Biochemist: The target is a glutaredoxin domain-containing protein.

Target sequence: MKKVTIYALSTCLWCKKSKKYFEGKKIPFEAVDYDKQDDARQEEMMEEMRGAGCTGSFPFIKIGGACVQGYDPAEFEKLLGEK

Starting minibinder: SRRELYIELLKLIDELMALVKTGKKEDYKKAKKIRKKIMRILRKLGQERILLIGNQFEKEVKQMKDPEEIEEFLDMPDEVIVNQIKRLARKNLQ

Here is the predicted structure of the unmutated complex.
């Protein structure tokens, strides 16, 4: 099963929609709220997001190591269906 | 000076929170202007960690078309930014 990770802002609407997508499909995911982390953790997350080749935008979503730019259910389905 | 910029940030977040606590829609334009001033100062200070949050909020507001969505969204992000700025100013003013 592919690992799903979401870096989010606790108040971000597209982050909420993304979480609802995976919840509705009953796909396990890990979500971390950037705005609730201390400064050192925020620096680590910011650098990871930048290094992954995605924009510095939320939600930052990885599926099986592939980065998705924001809320994109079609891309979610594609990556989740790949072998 | 950088100290003066942090002092101005603290002043602006007090003004912002006073406006948003009323919950009145007529204060939306005033709050938006204050948020823009806050963002300008954060850019001068090079505060990328907090700018990442503020830039996202601005981007999402520009993409929203539902007034109810915008209203709910704007009330919540201000507290997040304010808490980040208070933490920042504490470290940099003493």
């Amino acid at each position: 099963m592919k690992k799903v990770t979401i870096y989010a802002l606790s108040t971000c609407l597209w982050c909420k929609k993304s979480k609802k997508y995976f919840e509705g499909k009953k796909i396990p995911f890990e979500a971390v709220d950037y705005d609730k982390q201390d400064d050192a953790r925020q620096e680590e997350m910011m650098e990871e997001m930048r290094g992954a080749g995605c924009t510095g935008s939320f939600p930052f979503i990885k599926i099986g190591g592939a980065c998705v730019q924001g809320y994109d259910p079609a891309e979610f389905e594609k990556l989740l269906g790949e072998k | 000076s950088r100290r003066e910029l942090y002092i101005e940030l603290l002043k602006l977040i007090d003004e912002l929170m006073a406006l948003v606590k009323t919950g009145k829609k007529e204060d939306y334009k005033k709050a938006k202007k204050i948020r823009k001033k806050i963002m300008r100062i954060l850019r001068k200070l090079g505060q990328e960690r907090i700018l990442l949050i503020g830039n996202q909020f601005e981007k999402e507001v520009k993409q929203m078309k539902d007034p109810e969505e915008i209203e709910e969204f704007l009330d919540m992000p201000d507290e997040v930014i304010v808490n980040q700025i208070k933490r920042l100013a504490r470290k940099n003013l003493q």

All structures and binding effects here are computed predictions, not measurements.

If R49W/K59T went into the binder, would the complex be more or less stable?

Structural biologist: Much less stable, by prediction. Binder Arg49, on helix 3, forms salt bridges with target Asp39 and Glu43, while binder Lys59 hydrogen-bonds to target Ser57. Tryptophan cannot pair with those acids, which may explain the loss, but the mutant has no reliable modelled placement. The starting design remains the reference, the best so far, on which each mutant is built and judged.

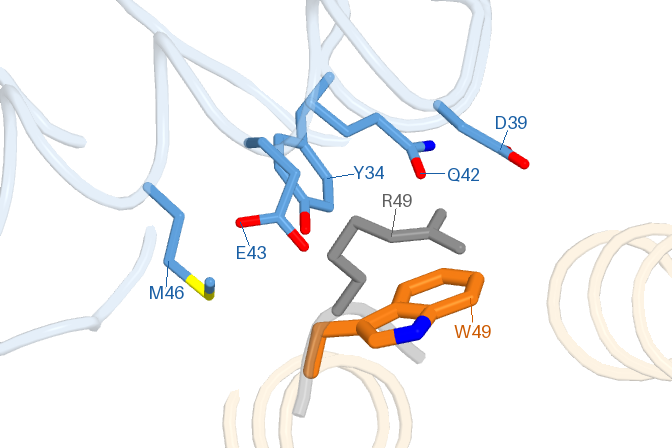
R49W overlaid on the reference pose, with the old side chain gray, the new one orange, and target residues including Asp39 and Glu43 blue. Throughout, dashed lines are the polar contacts of just the one model drawn; some don't hold up in repeat predictions, and the text doesn't count them.

Biochemist: Does R49S/Q56I hurt binding?

Structural biologist: Yes, predicted binding suffers badly. Binder Gln56 lies against target Leu9 and Phe58 and hydrogen-bonds to the Phe58 backbone. An isoleucine side chain cannot make that bond, and serine lacks the reach and charge of binder Arg49. Either could matter, since the new arrangement is uncertain.

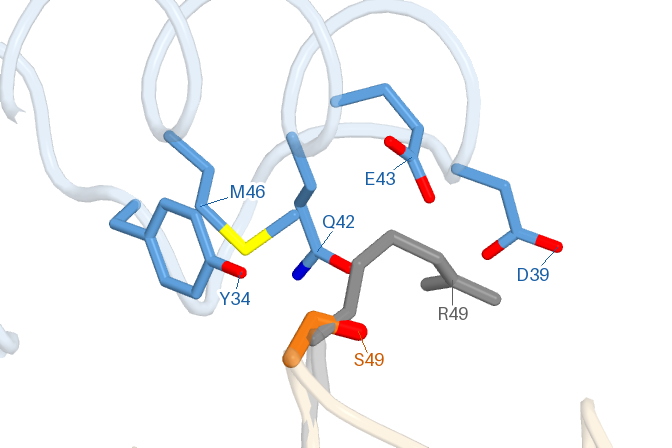
R49S overlaid on the reference pose, near target Asp39, Gln42 and Glu43.

Biochemist: Is I53L/F57L/M76R/V80N enhancing, neutral or detrimental for affinity?

Structural biologist: Strongly detrimental, as modelled. In the reference, binder Ile53 and Phe57 cover target Leu9, while Met76 and Val80 on binder helix 4 meet target Thr11 and Asp35. Reshaping the first pair and making the second polar may spoil that fit, though no dependable structure emerges to show it.

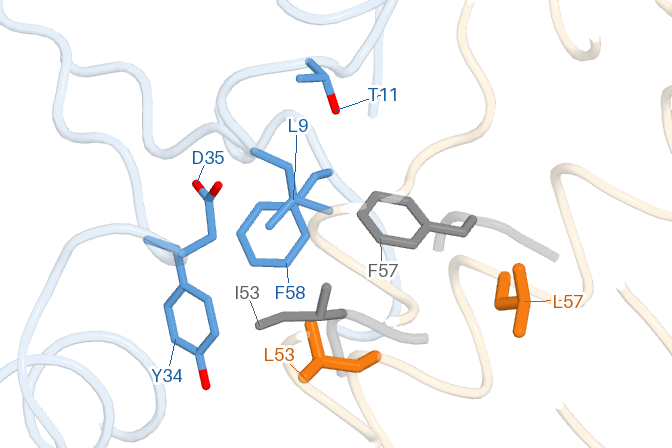
I53L and F57L, with target Leu9, Thr11 and Tyr34.

Biochemist: Had the binder carried F57M/E60R/Q84N/R87A, would it hold the target more firmly?

Structural biologist: No, it is expected to hold far less firmly. Alanine removes binder Arg87's salt bridge to target Asp39, and E60R reverses a charge beside target Cys12 and Trp14. The binder also gives up its ring at 57 and shortens Gln84, a hydrogen-bond partner of target Asp35 and Gln42. With the docking unresolved, I cannot separate these effects.

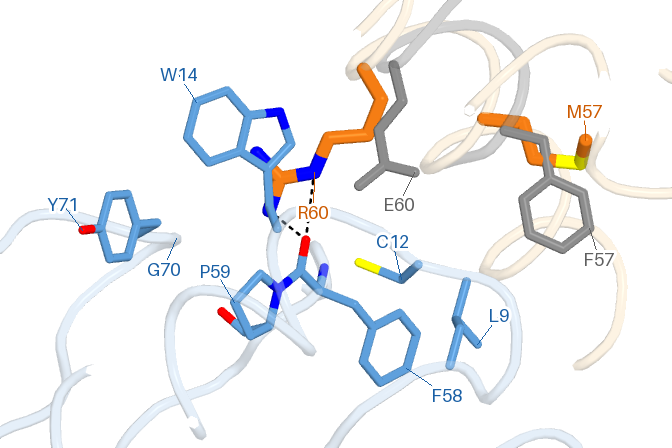
E60R and F57M, with target Leu9, Cys12 and Trp14.

Biochemist: Does the K59Q/F73L/M76D/Q84E mutant enhance binding?

Structural biologist: No, it sharply reduces computed binding. Binder Phe73 and Met76 normally rest on target Leu13 and Thr11, and their replacements offer less nonpolar surface. Glutamate at binder position 84 would also bring a negative charge near target Asp35. These are inferences from the reference, because the mutant's position is unclear.

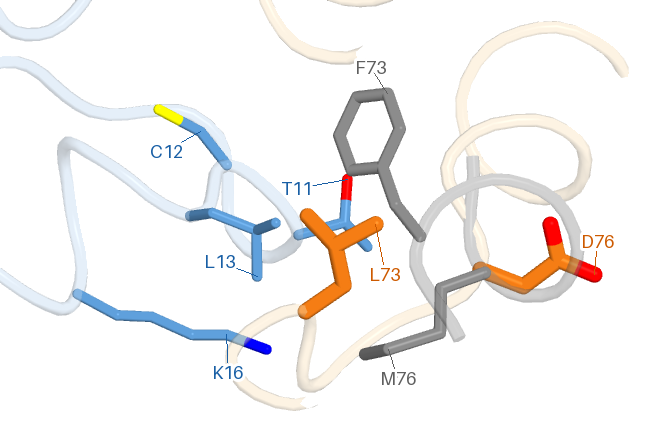
F73L and M76D overlaid on the reference pose, near target Thr11 and Leu13.

Biochemist: With R49V/Q56E/F57Y/Q84E, would the complex be more or less stable?

Structural biologist: Far less stable in the prediction, with no trustworthy binding geometry. The binder loses Arg49's salt bridges and gains acids at 56 and 84, plausibly a poor match for a target face bearing Asp35, Asp39 and Glu43. The hydroxyl added to the binder ring beside target Leu9 cannot be judged separately.

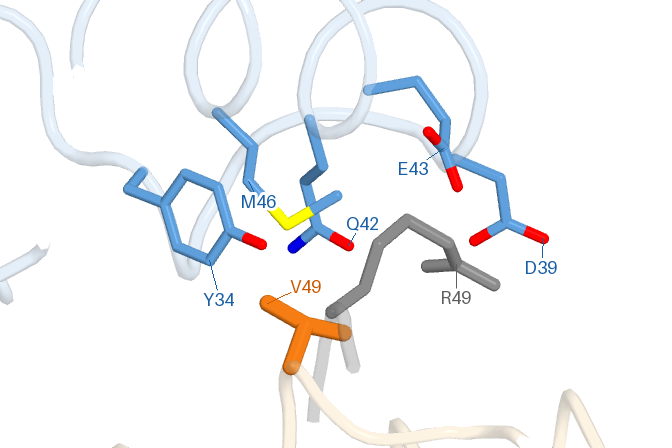
R49V overlaid on the reference pose, near target Asp39, Glu43 and Met46.

Biochemist: Does R49L/L52E/M64I/K91S hurt binding?

Structural biologist: Yes, modelled binding falls steeply. Binder Leu52 nestles among target Tyr34, Met46 and Phe58, an unfriendly setting for a carboxylate. The substitutions also remove the charges that binder Arg49 and Lys91 offer target Asp39, and reshape binder Met64 beside target Leu13. The mutant cannot be placed reliably, so the cause stays open.

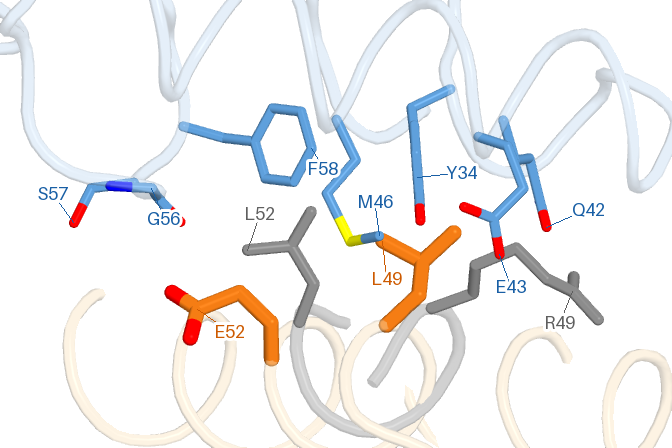
R49L and L52E overlaid on the reference pose, near target Tyr34, Met46 and Phe58.

Biochemist: How would you classify F57Y/M76K: enhancing, neutral or detrimental?

Structural biologist: Strongly enhancing for predicted affinity. Binder Tyr57 keeps the ring contact with target Leu9 and adds a hydrogen bond to target Thr11. Binder Lys76 lies along that threonine as methionine does, and binder Glu60 gains contact with target Leu13. The new hydroxyl is an attractive explanation, adding a polar bond without sacrificing packing, but the substitutions arrive together. Both carry forward into the new reference.

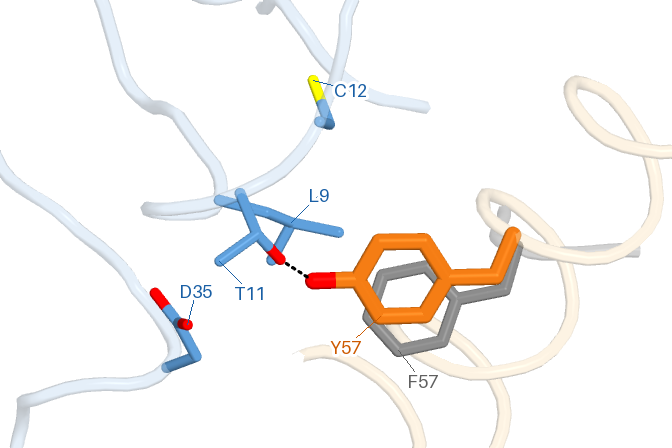
F57Y, with target Leu9, Thr11 and Cys12.

Biochemist: Had I13V/E71Q/E72K/K86R been added, would the binder hold on more firmly?

Structural biologist: Yes, more firmly, the prediction says. None of these binder positions, on helices 1 and 4, consistently touches the target before or after. Elsewhere, binder Leu52 gains target Gly56, while binder Arg49 loses its packing with target Met46, and binder Val80 and Gln84 loosen from target Asp35. Those shifts do not explain the gain. All four substitutions join the reference.

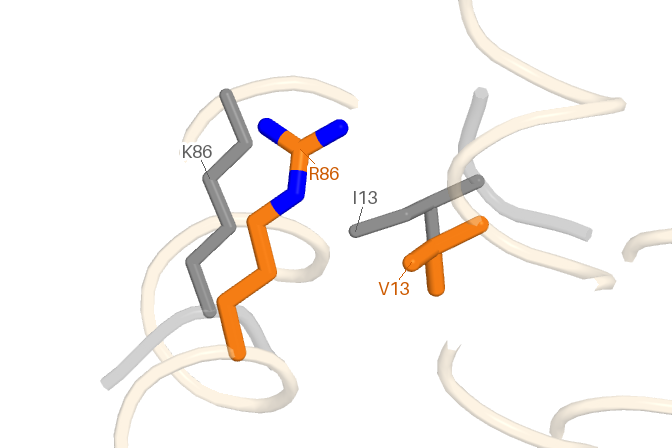
I13V and K86R, with no target residue close enough to draw.

Biochemist: Does K59R/I85V enhance binding?

Structural biologist: No, computed binding is essentially unaltered. Binder Lys59 by now only grazes target Ser57, and arginine instead hydrogen-bonds to the backbone of target Gly56. Binder position 85 makes no lasting contact either way. An added hydrogen bond need not bring a net benefit, and the reference stands.

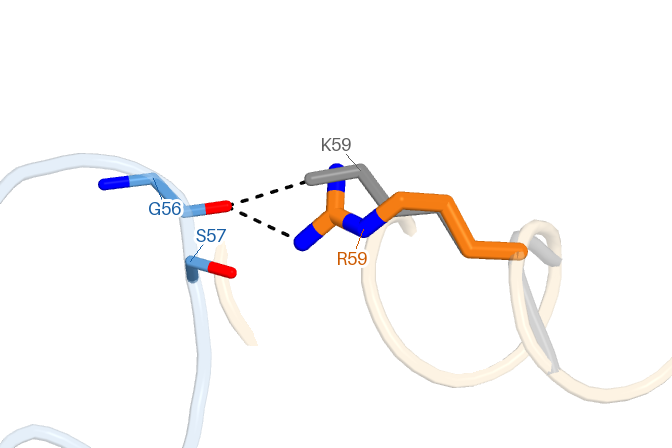
K59R, with target Gly56 and Ser57.

Biochemist: If G54A/P77S went in, would the complex be more or less stable?

Structural biologist: Less stable, as computed. Binder Pro77 brushes target Thr11, whereas serine has no regular partner, nor does either residue at binder position 54. Binder Tyr57 loses target Cys12, and binder Glu60 loses its bond to the target Trp14 backbone. Other contacts appear, including a bond from binder Gln63 to that tryptophan, but apparently do not compensate. The effect may be indirect, through how the helices sit.

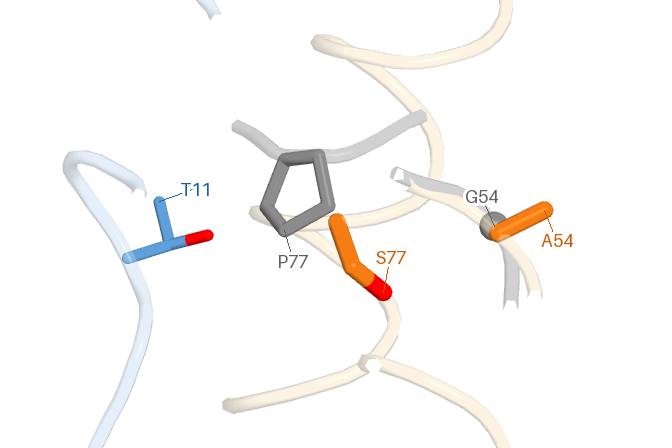
P77S and G54A, with target Thr11.

Biochemist: Does E26K/Y57K hurt binding?

Structural biologist: Yes, the predicted loss is large. Binder Tyr57 fits against target Leu9, Thr11 and Cys12 and hydrogen-bonds to the threonine; lysine keeps none of this. Binder Ile53 and Lys76 also lose target Leu9 and Thr11, respectively. Since binder position 26 makes no sustained contact, the missing tyrosine is the likelier cause.

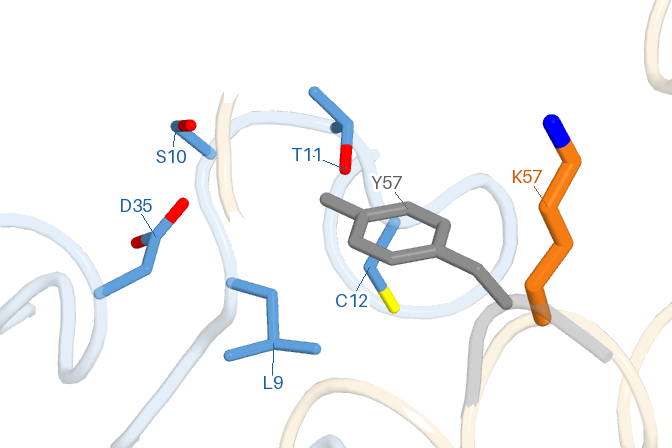
Y57K, with target Leu9, Thr11 and Cys12.

Biochemist: Is E48I/E60M enhancing, neutral or detrimental?

Structural biologist: Detrimental to modelled affinity. Binder Ile48 still touches target Met46 but lacks glutamate's salt bridge to target Arg50. Binder Glu60 hydrogen-bonds to the backbone of target Leu13 and Trp14, whereas methionine only contacts target Cys12. A carboxylate suits exposed backbone amides at the start of a helix, so both substitutions probably sacrifice useful polar interactions.

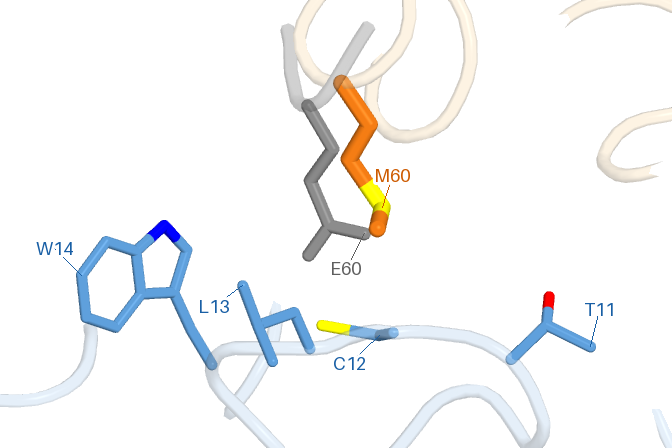
E60M, with target Cys12, Leu13 and Trp14.

Biochemist: Had the binder carried V13I/V20I/Y57L/Q71E, would its grip be firmer?

Structural biologist: No, its expected grip is much weaker. Binder positions 13, 20 and 71 have no persistent target contact, while Leu57 merely skims target Thr11, losing tyrosine's packing and hydrogen bond. Hydrophobicity alone seems insufficient there. However, V13I and Q71E also undo part of an earlier improvement and may contribute.

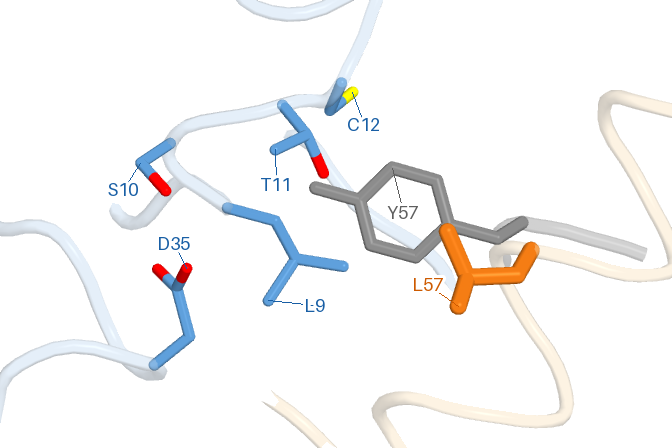
Y57L, with target Leu9, Thr11 and Cys12.

Biochemist: Does the E48F/R49K/E60Q/Q84N mutant enhance binding?

Structural biologist: No, it greatly reduces predicted binding. Binder Phe48 keeps target Met46 but forfeits the bridge to Arg50. Lysine at binder position 49 shifts the salt bridge from target Asp39 to Glu43 and drops the hydrogen bond to Gln42. Binder Gln60 hardly reaches target Trp14, suggesting that glutamate's charge matters. Binder Asn84 gains hydrogen bonds to target Asp35 and Gln42, evidently too little to offset the losses.

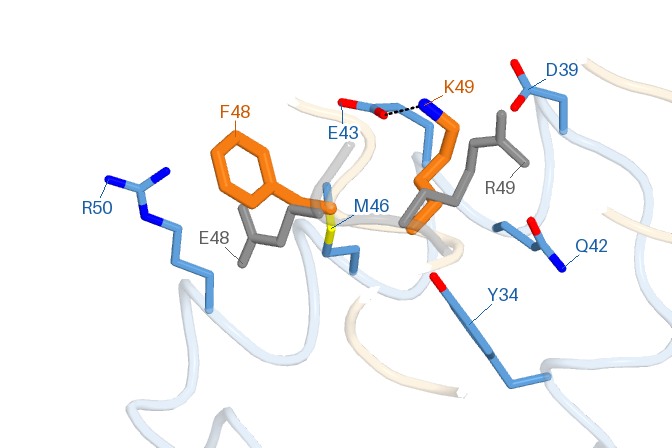
R49K and E48F, with target Asp39, Glu43, Met46 and Arg50.

Biochemist: Would L52R/Y57I/F73E/R87Y make the complex more or less stable?

Structural biologist: Much less stable, according to the prediction. Charges replace binder Leu52 and Phe73, which cover nonpolar target residues including Met46 and Leu13. The binder also loses the Tyr57 hydroxyl and the Arg87 charge that pairs with target Asp39. Each could be costly, but no credible docked structure is available to distinguish them.

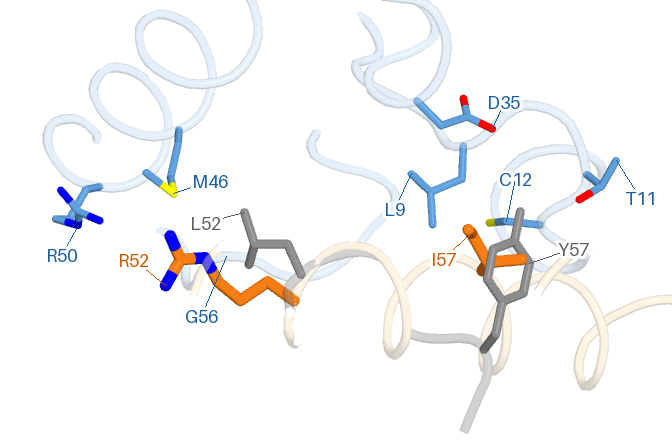
L52R and Y57I overlaid on the reference pose, near target Leu9, Thr11, Met46 and Arg50.

Biochemist: Does R49K/L52F/E60D/Q84N hurt binding?

Structural biologist: Yes, computed binding is far weaker, although each substitution keeps its chemical class. Aspartate at binder position 60 may fall short of the target Leu13 and Trp14 backbone, phenylalanine at 52 may crowd target Tyr34, and lysine at 49 lacks arginine's hydrogen-bonding geometry. The mutant's placement is too uncertain to confirm any of that.

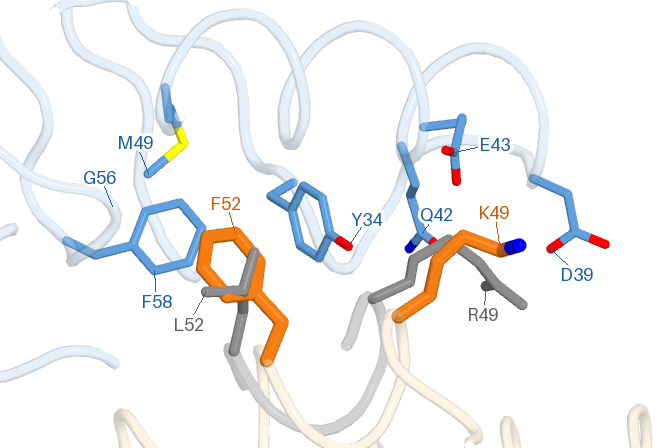
R49K and L52F, with target Tyr34, Asp39 and Phe58.

Biochemist: How would you classify the effect of E48K/L52V/Q56Y/V80H?

Structural biologist: Detrimental to predicted affinity. Binder Lys48 puts a positive charge near target Arg50, replacing attraction with likely repulsion. Binder Val52 keeps target Tyr34 but trades Met46 and Gly56 for Phe58. Binder Tyr56 gains target Cys12 while losing the bond to the Phe58 backbone, and binder Tyr57 and Glu60 both lose that cysteine, perhaps displaced by the new ring. Binder His80 makes only glancing contact.

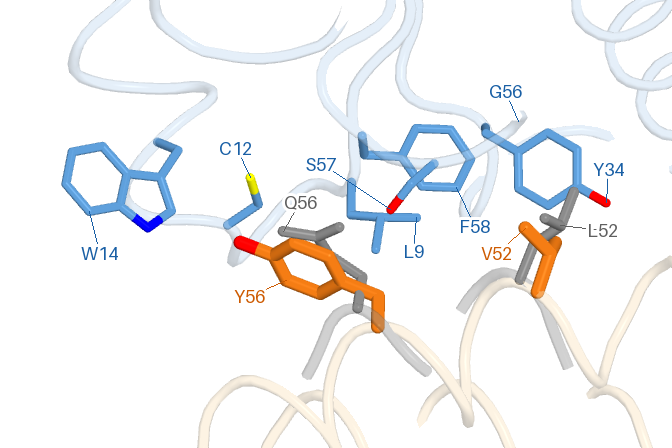
Q56Y and L52V, with target Leu9, Cys12, Tyr34 and Phe58.

Biochemist: Which design comes out best overall?

Structural biologist: The reference carrying I13V/F57Y/E71Q/E72K/M76K/K86R. Its predicted binding is far better than the starting design's, and its interface is modelled with confidence.

Final sequence: SRRELYIELLKLVDELMALVKTGKKEDYKKAKKIRKKIMRILRKLGQERILLIGNQYEKEVKQMKDPEEIQKFLDKPDEVIVNQIRRLARKNLQ

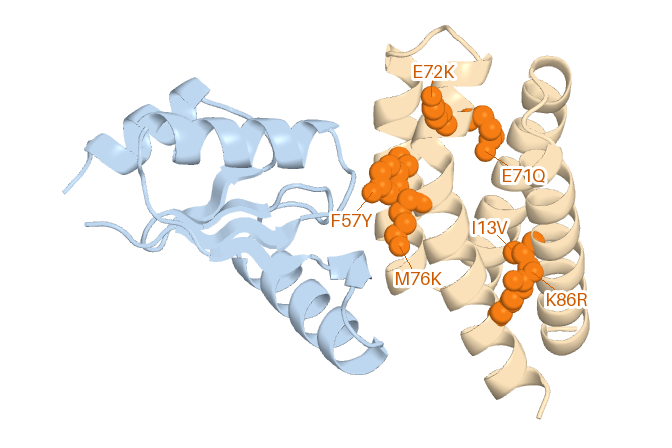
The final complex, with the target pale blue, the binder pale orange, and side chains that differ from the start as orange spheres.

Biochemist: What does this target want from a binder?

Structural biologist: The predictions favor an interface carried by binder helix 3. They prefer tyrosine at 57, with its ring on target Leu9 and a hydrogen bond to Thr11, and glutamate at 60, reaching the backbone of target Leu13 and Trp14. Binder Leu52 and Ile53 supply aliphatic packing around target Tyr34, and binder Gln56 bonds to the target Phe58 backbone. Charges are complementary: binder Glu48 faces target Arg50, while binder Arg49 and Arg87 face target Asp39. From helix 4, binder Phe73 and Lys76 cover target Leu13 and Thr11.

They disfavor charges at binder positions 52 and 73, nonaromatic residues at 57, losing the acid at 48, and even conservative replacements of Arg49 or Glu60. Because every mutant combines substitutions, each of these preferences remains an inference.